Mutating a nanobody against an acyl carrier protein

The surface this binder covers is mostly helical, a strip of hydrophobic side chains bordered by loops and acidic residues. It belongs to an acyl carrier protein from Chromatiaceae, and the binder is a nanobody. All structures and outcomes here are computed, with effects on binding predicted from modelled interfaces rather than measured.

Target sequence: MPDLDPILLRTLKLSDPAQLEGLRLGDIPTWDSLSHMELILAIETAYDLRLSGDEIADMTSITAIRALISAKIGAAAG

Starting nanobody: QVQLVESGGGLVQAGGSLRLSCAASGATFGLDPITWFRQAPGKEREFVAAVDFVGGTLTYLPSVKGRFTISRDNAKNTVYLQMSSLKPEDTAVYYCGGLEIDRSPPPRAYIYWGQGTQVTVSS

Backbone model:
């Protein structure tokens, strides 16, 4: 399985996974509207996923992103 | 509801130029930014260029900087990608995308994509 943290860190220009905790879209300058679009594309590419508009709309925090990816991987395995 | 429609793709010789258009409609909160991405066969989708709501804050993929220009005409709800000095490695399907943020609690960030337009650059 691809690891989500490297994707988040690279796209958001962060170096330590601890910096991700509690982070939401717009909380830091490197997570803006443009990098958000880049992040969604990177996730779709890494996991070979096609995310629906409703799924993407809710992916505005690290917690929400982790939860959605976990659910997608679990559903695909099941 | 929200639609993004690309046009202007085609076959062009290396060194040539094309202008892509992305016509947007239906957004409640406006689309900011509007972006171009591209995907060549067997490659990952890659970001190309972005323009904000007022036509400022332009960012380009380094390999296209100086050759491609993104612009926005809000009166026509259209974003353009002017491509010059085209190279075979620019061959790809070009997609426009846009972000619409609904800041009502809880906030939601909608991303919309067009269907893409093929650009083929022959050597």
């Amino acid at each position: 399985m691809p690891d989500l943290d490297p994707i988040l860190l690279r796209t958001l220009k962060l170096s330590d996974p601890a910096q991700l905790e509690g982070l939401r879209l717009g909380d830091i300058p490197t997570w803006d509207s443009l990098s958000h679009m880049e992040l969604i594309l990177a996730i779709e590419t890494a996991y070979d996923l096609r995310l629906s508009g409703d799924e993407i709309a809710d992916m505005t925090s690290i917690t929400a992103i982790r939860a959605l990816i976990s659910a997608k991987i679990g559903a695909a395995a099941g | 509801q929200v639609q993004l429609v690309e046009s202007g793709g085609g076959l062009v010789q290396a060194g040539g130029s094309l202008r892509l258009s992305c016509a947007a409609s239906g957004a409640t909160f406006g689309l900011d930014p509007i972006t171009w991405f591209r995907q060549a066969p067997g490659k990952e989708r890659e970001f190309v260029a972005a323009v904000d709501f007022v036509g400022g804050t332009l960012t380009y993929l380094p390999s296209v900087k100086g050759r491609f220009t993104i612009s926005r005409d809000n009166a026509k709800n259209t974003v353009y990608l002017q491509m010059s000095s085209l190279k075979p490695e620019d061959t790809a399907v070009y997609y426009c995308g846009g972000l619409e943020i609904d800041r009502s609690p809880p906030p939601r960030a909608y991303i919309y994509w067009g269907q893409g337009t093929q650009v083929t650059v022959s050597s």

Numbering runs sequentially along each chain, without an antibody scheme. Each variant is compared with the parent sequence, the best design up to that point, and its mutations are carried forward only if it improves on that parent.

Problem: Does the I111→D variant retain less predicted affinity than the parent sequence?

Solution: Yes, far less. In CDR3, I111 rests against the target's M37, I40 and I56. With aspartate, no reliable bound arrangement emerges, probably because a short, charged side chain is costly to bury among hydrophobic ones.

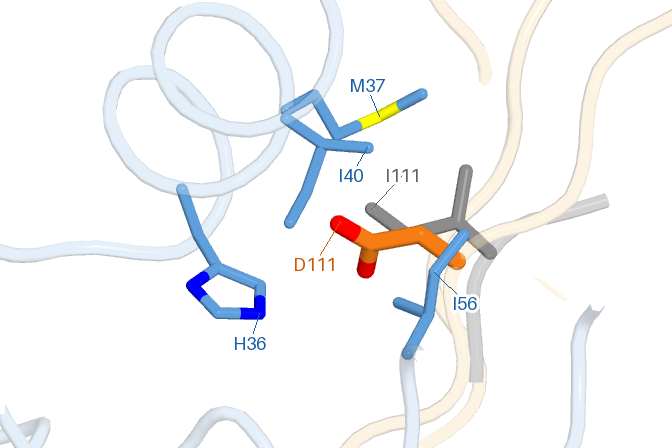
I111→D beside target H36, M37, I40 and I56, with the old side chain gray, the new one orange and the target's residues blue. In every panel, a dashed line is a polar contact in that particular model; a bond that most other predictions lack is treated as absent in the text.

Problem: Would P33→S tighten or loosen the modelled grip on the target?

Solution: Tighten it. This CDR1 proline touches the target's S33, L34 and M37. Serine gives up M37, keeps L34 and hydrogen bonds to target S33, which may outweigh the lost packing. Nearby, binder D52 settles against L34. P33→S joins the parent sequence.

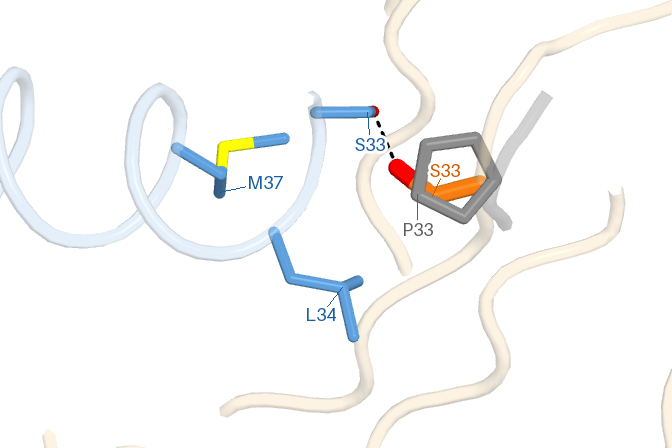
P33→S with target S33, L34 and M37.

Problem: Determine whether D52→I retains, exceeds or falls short of the parent's predicted binding.

Solution: It falls far short. In CDR2, D52 lies against target L34 and close to the like charge of target D32. Isoleucine removes that repulsion but hardly reaches either residue. The contacts do not explain so large a loss.

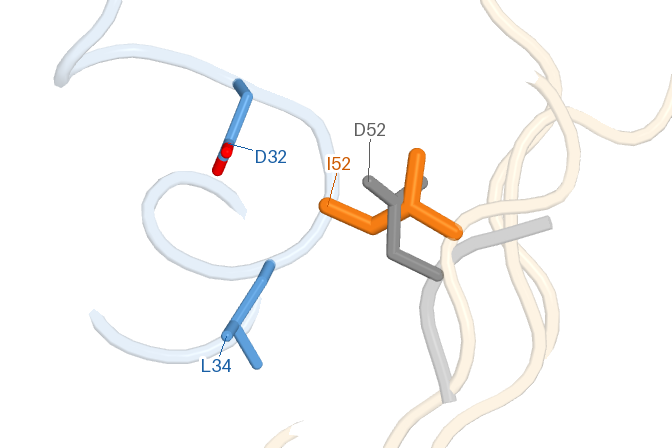
D52→I with target D32 and L34.

Problem: Is the A50→M variant expected to hold less affinity than the parent sequence?

Solution: Yes, it holds less. Both side chains at this CDR2 position touch target L34. With methionine, however, the hydrogen bond between the two S33 residues disappears, and binder R45 loses target L41 and its salt bridge to target E44. The extra bulk seems to unsettle this parent's fit.

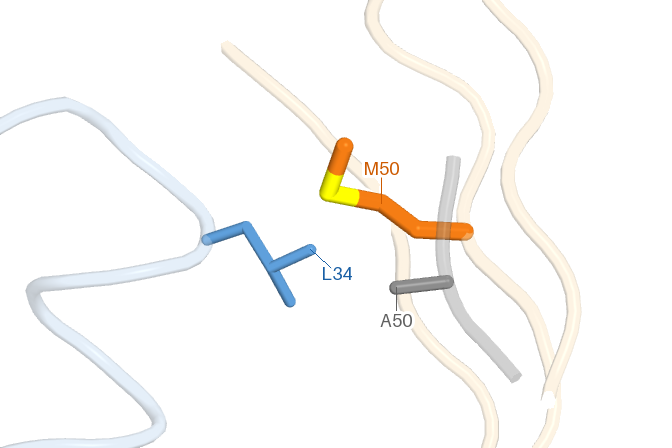
A50→M with target L34.

Problem: Would L99→F + P107→W tighten or loosen the predicted grip?

Solution: Loosen it greatly. In CDR3, phenylalanine meets the same target residues as leucine: S33, H36 and M37. Tryptophan keeps proline's backbone hydrogen bond to target T60 but loses the packing there, and binder D52 leaves L34. The rings may be too bulky, though neither can be blamed alone.

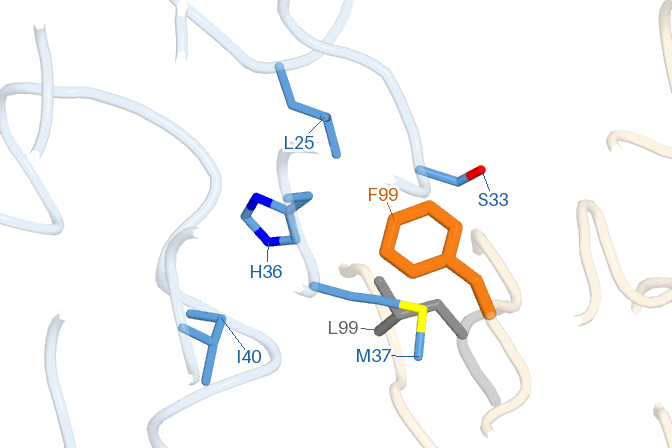
L99→F with target L25, S33, H36, M37 and I40.

Problem: Determine whether R108→K + Y110→W retains, exceeds or falls short of the parent's computed binding.

Solution: It falls short. Both CDR3 positions still touch target A57, and lysine preserves arginine's salt bridge to target D58. Elsewhere, binder R45 loses its salt bridge and P107 its packing against T60. These indirect losses may matter, but cannot be assigned to either mutation.

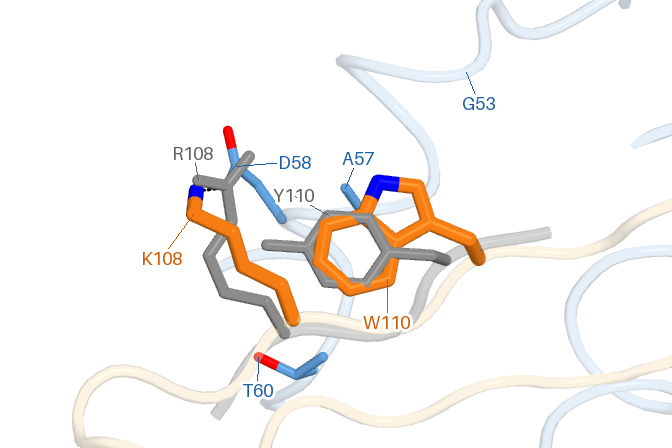
R108→K + Y110→W with target G53, A57, D58 and T60.

Problem: Does the T35→S + P107→L variant retain less predicted affinity than the parent sequence?

Solution: No, it holds more. Position 35 in CDR1 only grazes target L34 and M37, before and after. Leucine at 107 keeps both the packing and the backbone hydrogen bond with target T60 and also reaches R24, while binder I111 regains a contact with I40. Leucine's reach is a plausible cause, but the mutations are not tested separately. Both are carried forward.

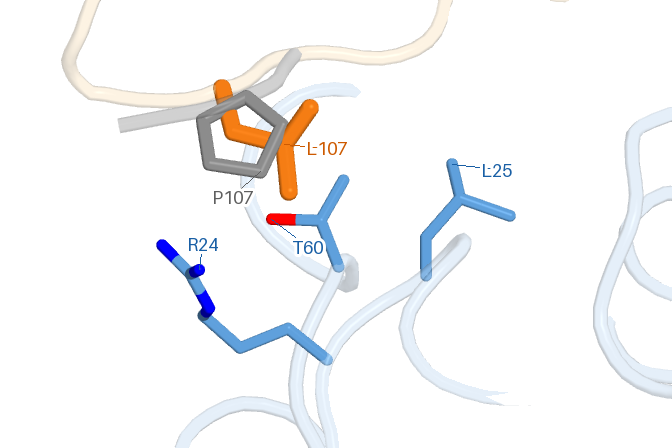
P107→L with target R24, L25 and T60.

Problem: Would A109→P tighten or loosen the modelled grip?

Solution: Loosen it. A109 in CDR3 makes a backbone-to-backbone hydrogen bond with target A57. Proline keeps that bond and adds contacts with target L25, H36, I56, A57 and M59. Yet binder L107 lets go of T60 and R108 leaves A57, suggesting that the rigid ring pulls its neighbours out of place.

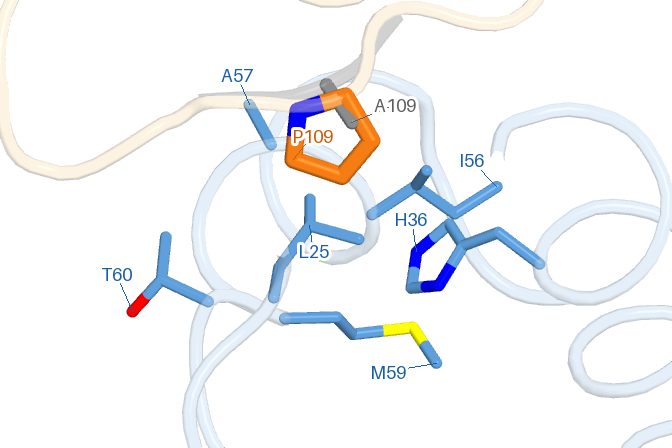
A109→P with target L25, H36, I56, A57, M59 and T60.

Problem: Determine whether G55→K retains, exceeds or falls short of the parent's predicted binding.

Solution: It exceeds it. This CDR2 glycine has no consistent contact with the target. Lysine lies along target D32, forms a salt bridge with it and hydrogen bonds to the backbone of target P29. A long, positive side chain appears well suited to this acidic loop, and G55→K enters the parent sequence.

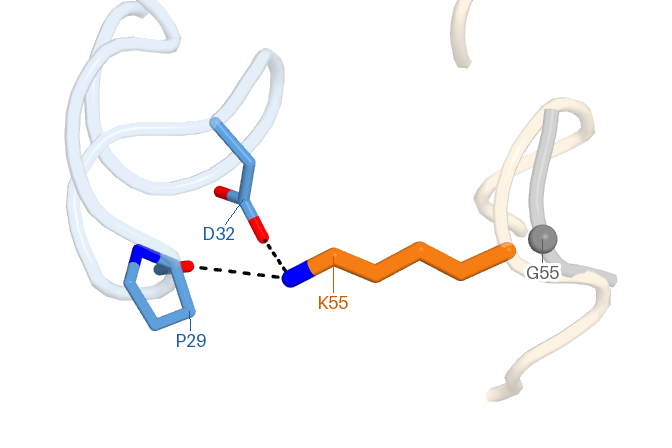
G55→K with target P29 and D32.

Problem: Is the A109→Y variant expected to hold less affinity than the parent sequence?

Solution: Yes, much less. Tyrosine reaches target L25, D32, S33 and H36 but forfeits alanine's backbone bond to A57. Binder S33 loses its hydrogen bond, and both it and A50 leave target L34. As with proline, a larger residue seems to gain contacts at the expense of others.

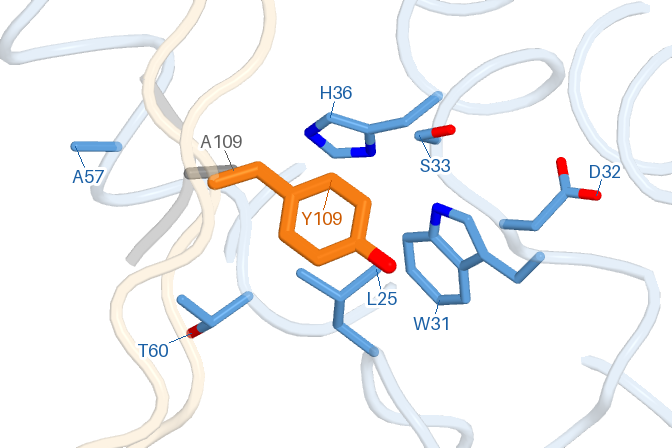
A109→Y with target L25, W31, D32, S33, H36, A57 and T60.

Problem: Would R108→G tighten or loosen the predicted grip?

Solution: Loosen it. Arginine leans on target A57 and pairs with D58, whereas glycine only brushes A57 and T60. Losing the salt bridge and packing probably hurts, although the earlier lysine-containing variant shows that keeping them is no guarantee.

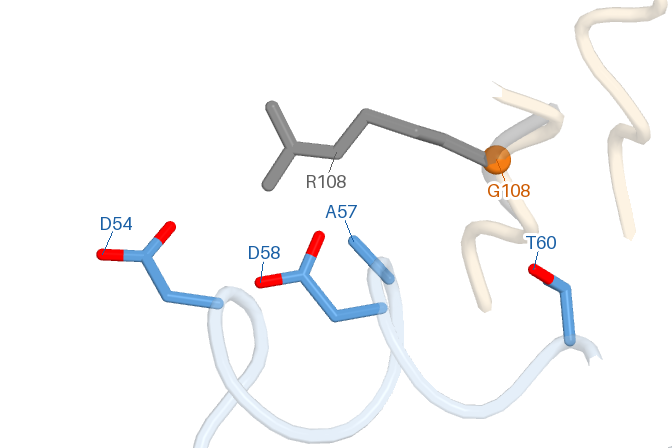
R108→G with target D54, A57, D58 and T60.

Problem: Determine whether K55→W retains, exceeds or falls short of the parent's computed binding.

Solution: It falls short. Lysine's links to target D32 and P29 vanish, and tryptophan finds no lasting contact in their place. With glycine also behind lysine, this suggests that charge and flexible reach matter here more than size.

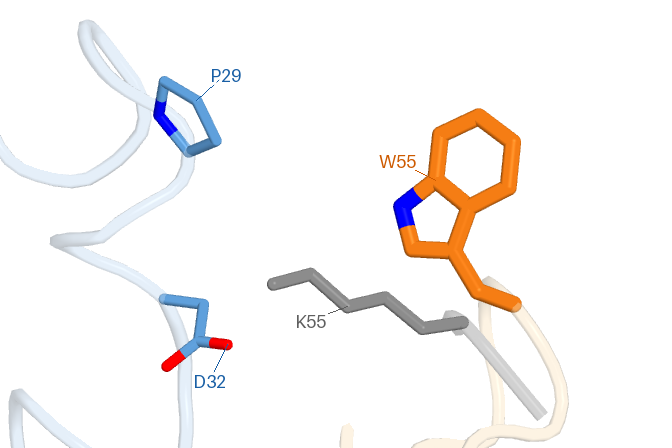
K55→W with target P29 and D32.

Problem: Does the S33→V variant retain less predicted affinity than the parent sequence?

Solution: No, it retains about the same. Valine touches target S33 but loses serine's hydrogen bond to it and the contact with L34. The binder's own D32 now hydrogen bonds to target S33, which may compensate. The parent keeps serine.

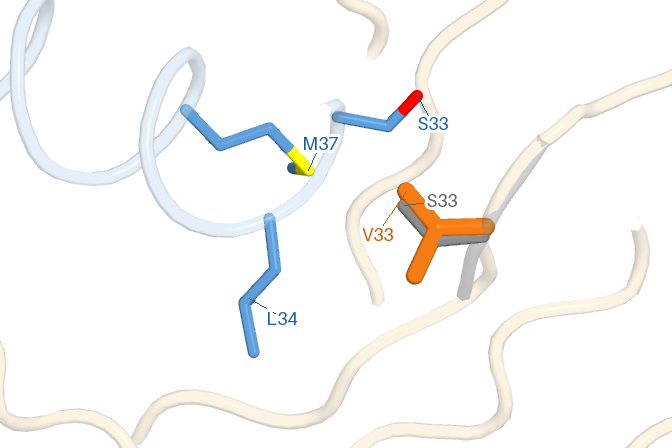
Binder S33→V with target S33, L34 and M37.

Problem: Would A50→M tighten or loosen the modelled grip, now that the parent includes T35→S, P107→L and G55→K?

Solution: Tighten it. Alanine touches only target L34, while methionine now covers both S33 and L34, and framework F47 also meets L34. Binder K55 loses its bond to P29, but this time the hydrogen bond between the two S33 residues survives, and binder D52 no longer sits close to target D32. The intervening mutations apparently change how methionine fits, though which one matters is unknown. A50→M is carried forward.

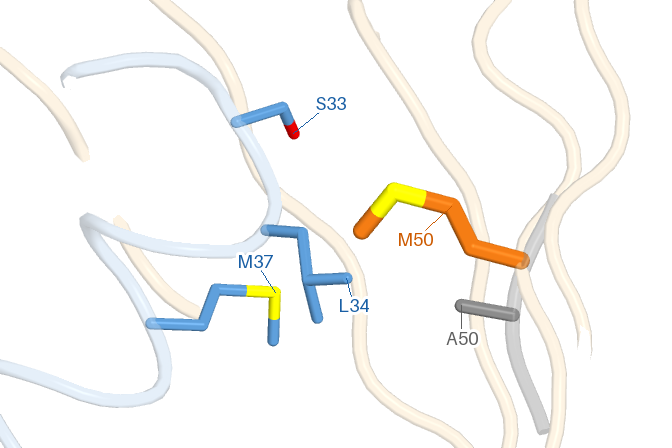
A50→M with target S33, L34 and M37.

Problem: Determine whether I111→F retains, exceeds or falls short of the parent's predicted binding.

Solution: It falls far short. Phenylalanine keeps target M37 and I56 but misses I40, and binder W113 comes away from M37 and L41. The flat ring probably has the wrong shape for this site, hydrophobic though it is.

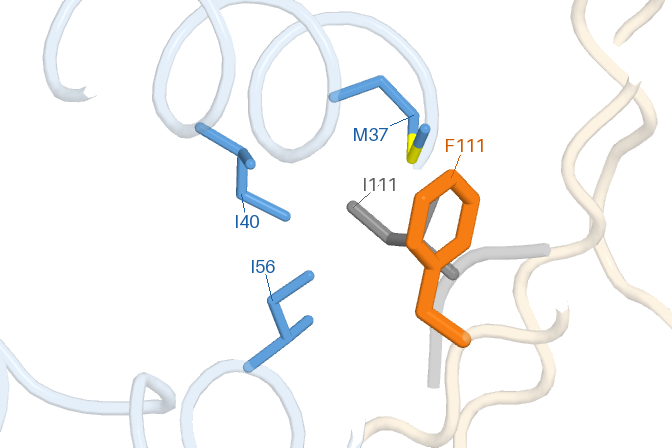
I111→F with target M37, I40 and I56.

Problem: Is the I111→S variant expected to hold less affinity than the parent sequence?

Solution: Yes, it holds less. Of isoleucine's three target partners, serine loses M37 and I40 and scarcely reaches I56. It is likely too small and polar to fill the space.

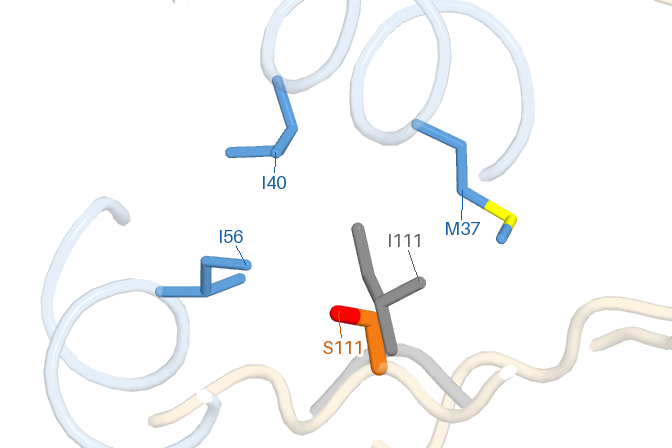
I111→S with target M37, I40 and I56.

Problem: Would I111→R tighten or loosen the predicted grip?

Solution: Neither, likely. Arginine keeps all three contacts, with target M37, I40 and I56, and adds a salt bridge to target E44. Its flexible carbon chain seems to stand in for isoleucine while its charge, unlike aspartate's, finds a partner. Isoleucine stays.

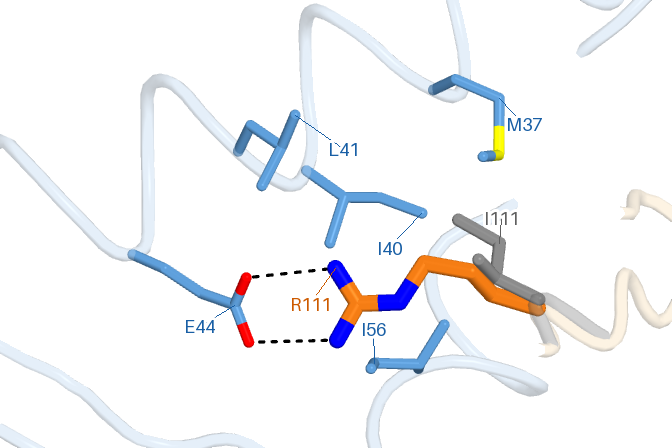
I111→R with target M37, I40, L41, E44 and I56.

Problem: Determine whether G98→N retains, exceeds or falls short of the parent's computed binding.

Solution: It falls short. Either residue at this CDR3 position makes only marginal contact with target M37. With asparagine, neighbouring L99 loses M37 and binder S33 loses its hydrogen bond, so the added side chain may disturb the loop.

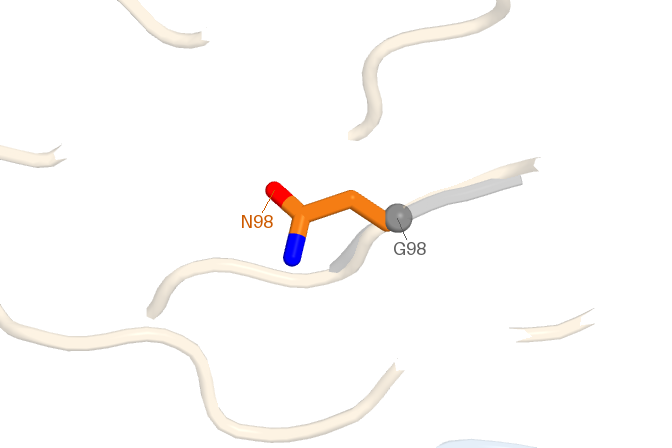
G98→N, with no target residue close enough to be drawn.

Problem: Does the L31→F variant retain less predicted affinity than the parent sequence?

Solution: No, it retains about the same. Neither leucine nor phenylalanine at this CDR1 position keeps up any contact with the target, which probably explains the indifference. The parent keeps leucine.

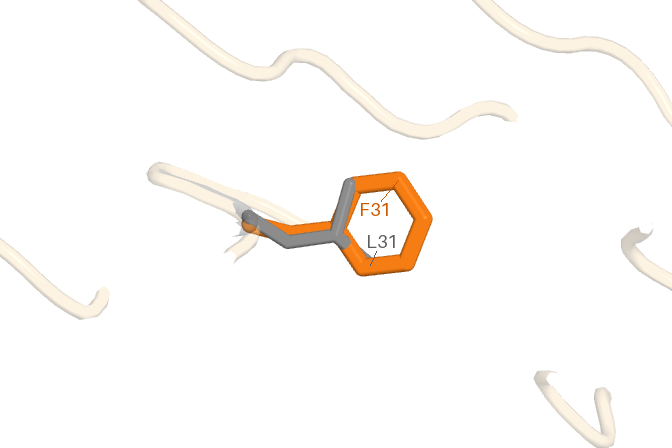
L31→F, with no target residue close enough to be drawn.

The best design overall carries P33→S + T35→S + A50→M + G55→K + P107→L. It is predicted to bind far better than the starting nanobody, with a confidently modelled interface.

Final nanobody: QVQLVESGGGLVQAGGSLRLSCAASGATFGLDSISWFRQAPGKEREFVAMVDFVKGTLTYLPSVKGRFTISRDNAKNTVYLQMSSLKPEDTAVYYCGGLEIDRSPPLRAYIYWGQGTQVTVSS

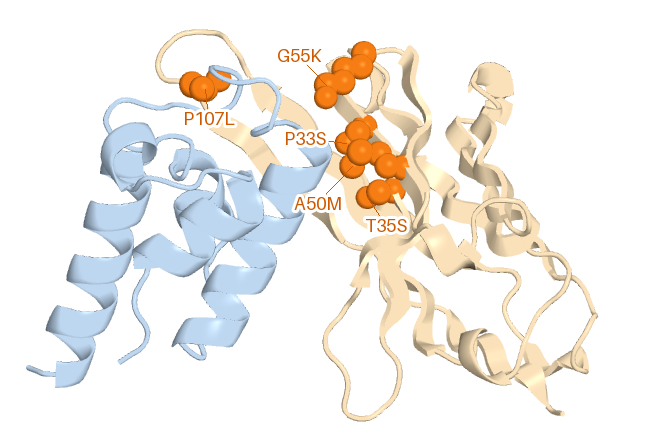
The final complex, with the target pale blue, the binder pale orange and the side chains that differ from the start as orange spheres.

The predictions favor a binder that covers the target's hydrophobic strip with closely fitting side chains. Binder F37, L99, I111 and W113 surround target M37, with F37 and W113 also covering L41. Position 111 wants a side chain that reaches M37, I40 and I56 together, as isoleucine and arginine do. Binder F47 and M50 cover target L34, although methionine helps only in the later parent.

Around that strip, the models favor a hydrogen bond to target S33, supplied by serine at binder position 33, and positive side chains facing the acids: K55 for target D32 and R108 for D58. They also favor leucine at 107, adopted together with serine at 35, against target L25 and T60, and a small alanine at 109 whose backbone bonds to A57.

The predictions argue against aspartate, serine or phenylalanine at 111, proline or tyrosine at 109, asparagine at 98, isoleucine at 52, and removing the charged side chains at 55 and 108. Every variant that puts a new aromatic ring at the interface fares worse, so added bulk looks useful only when the surrounding contacts can accommodate it.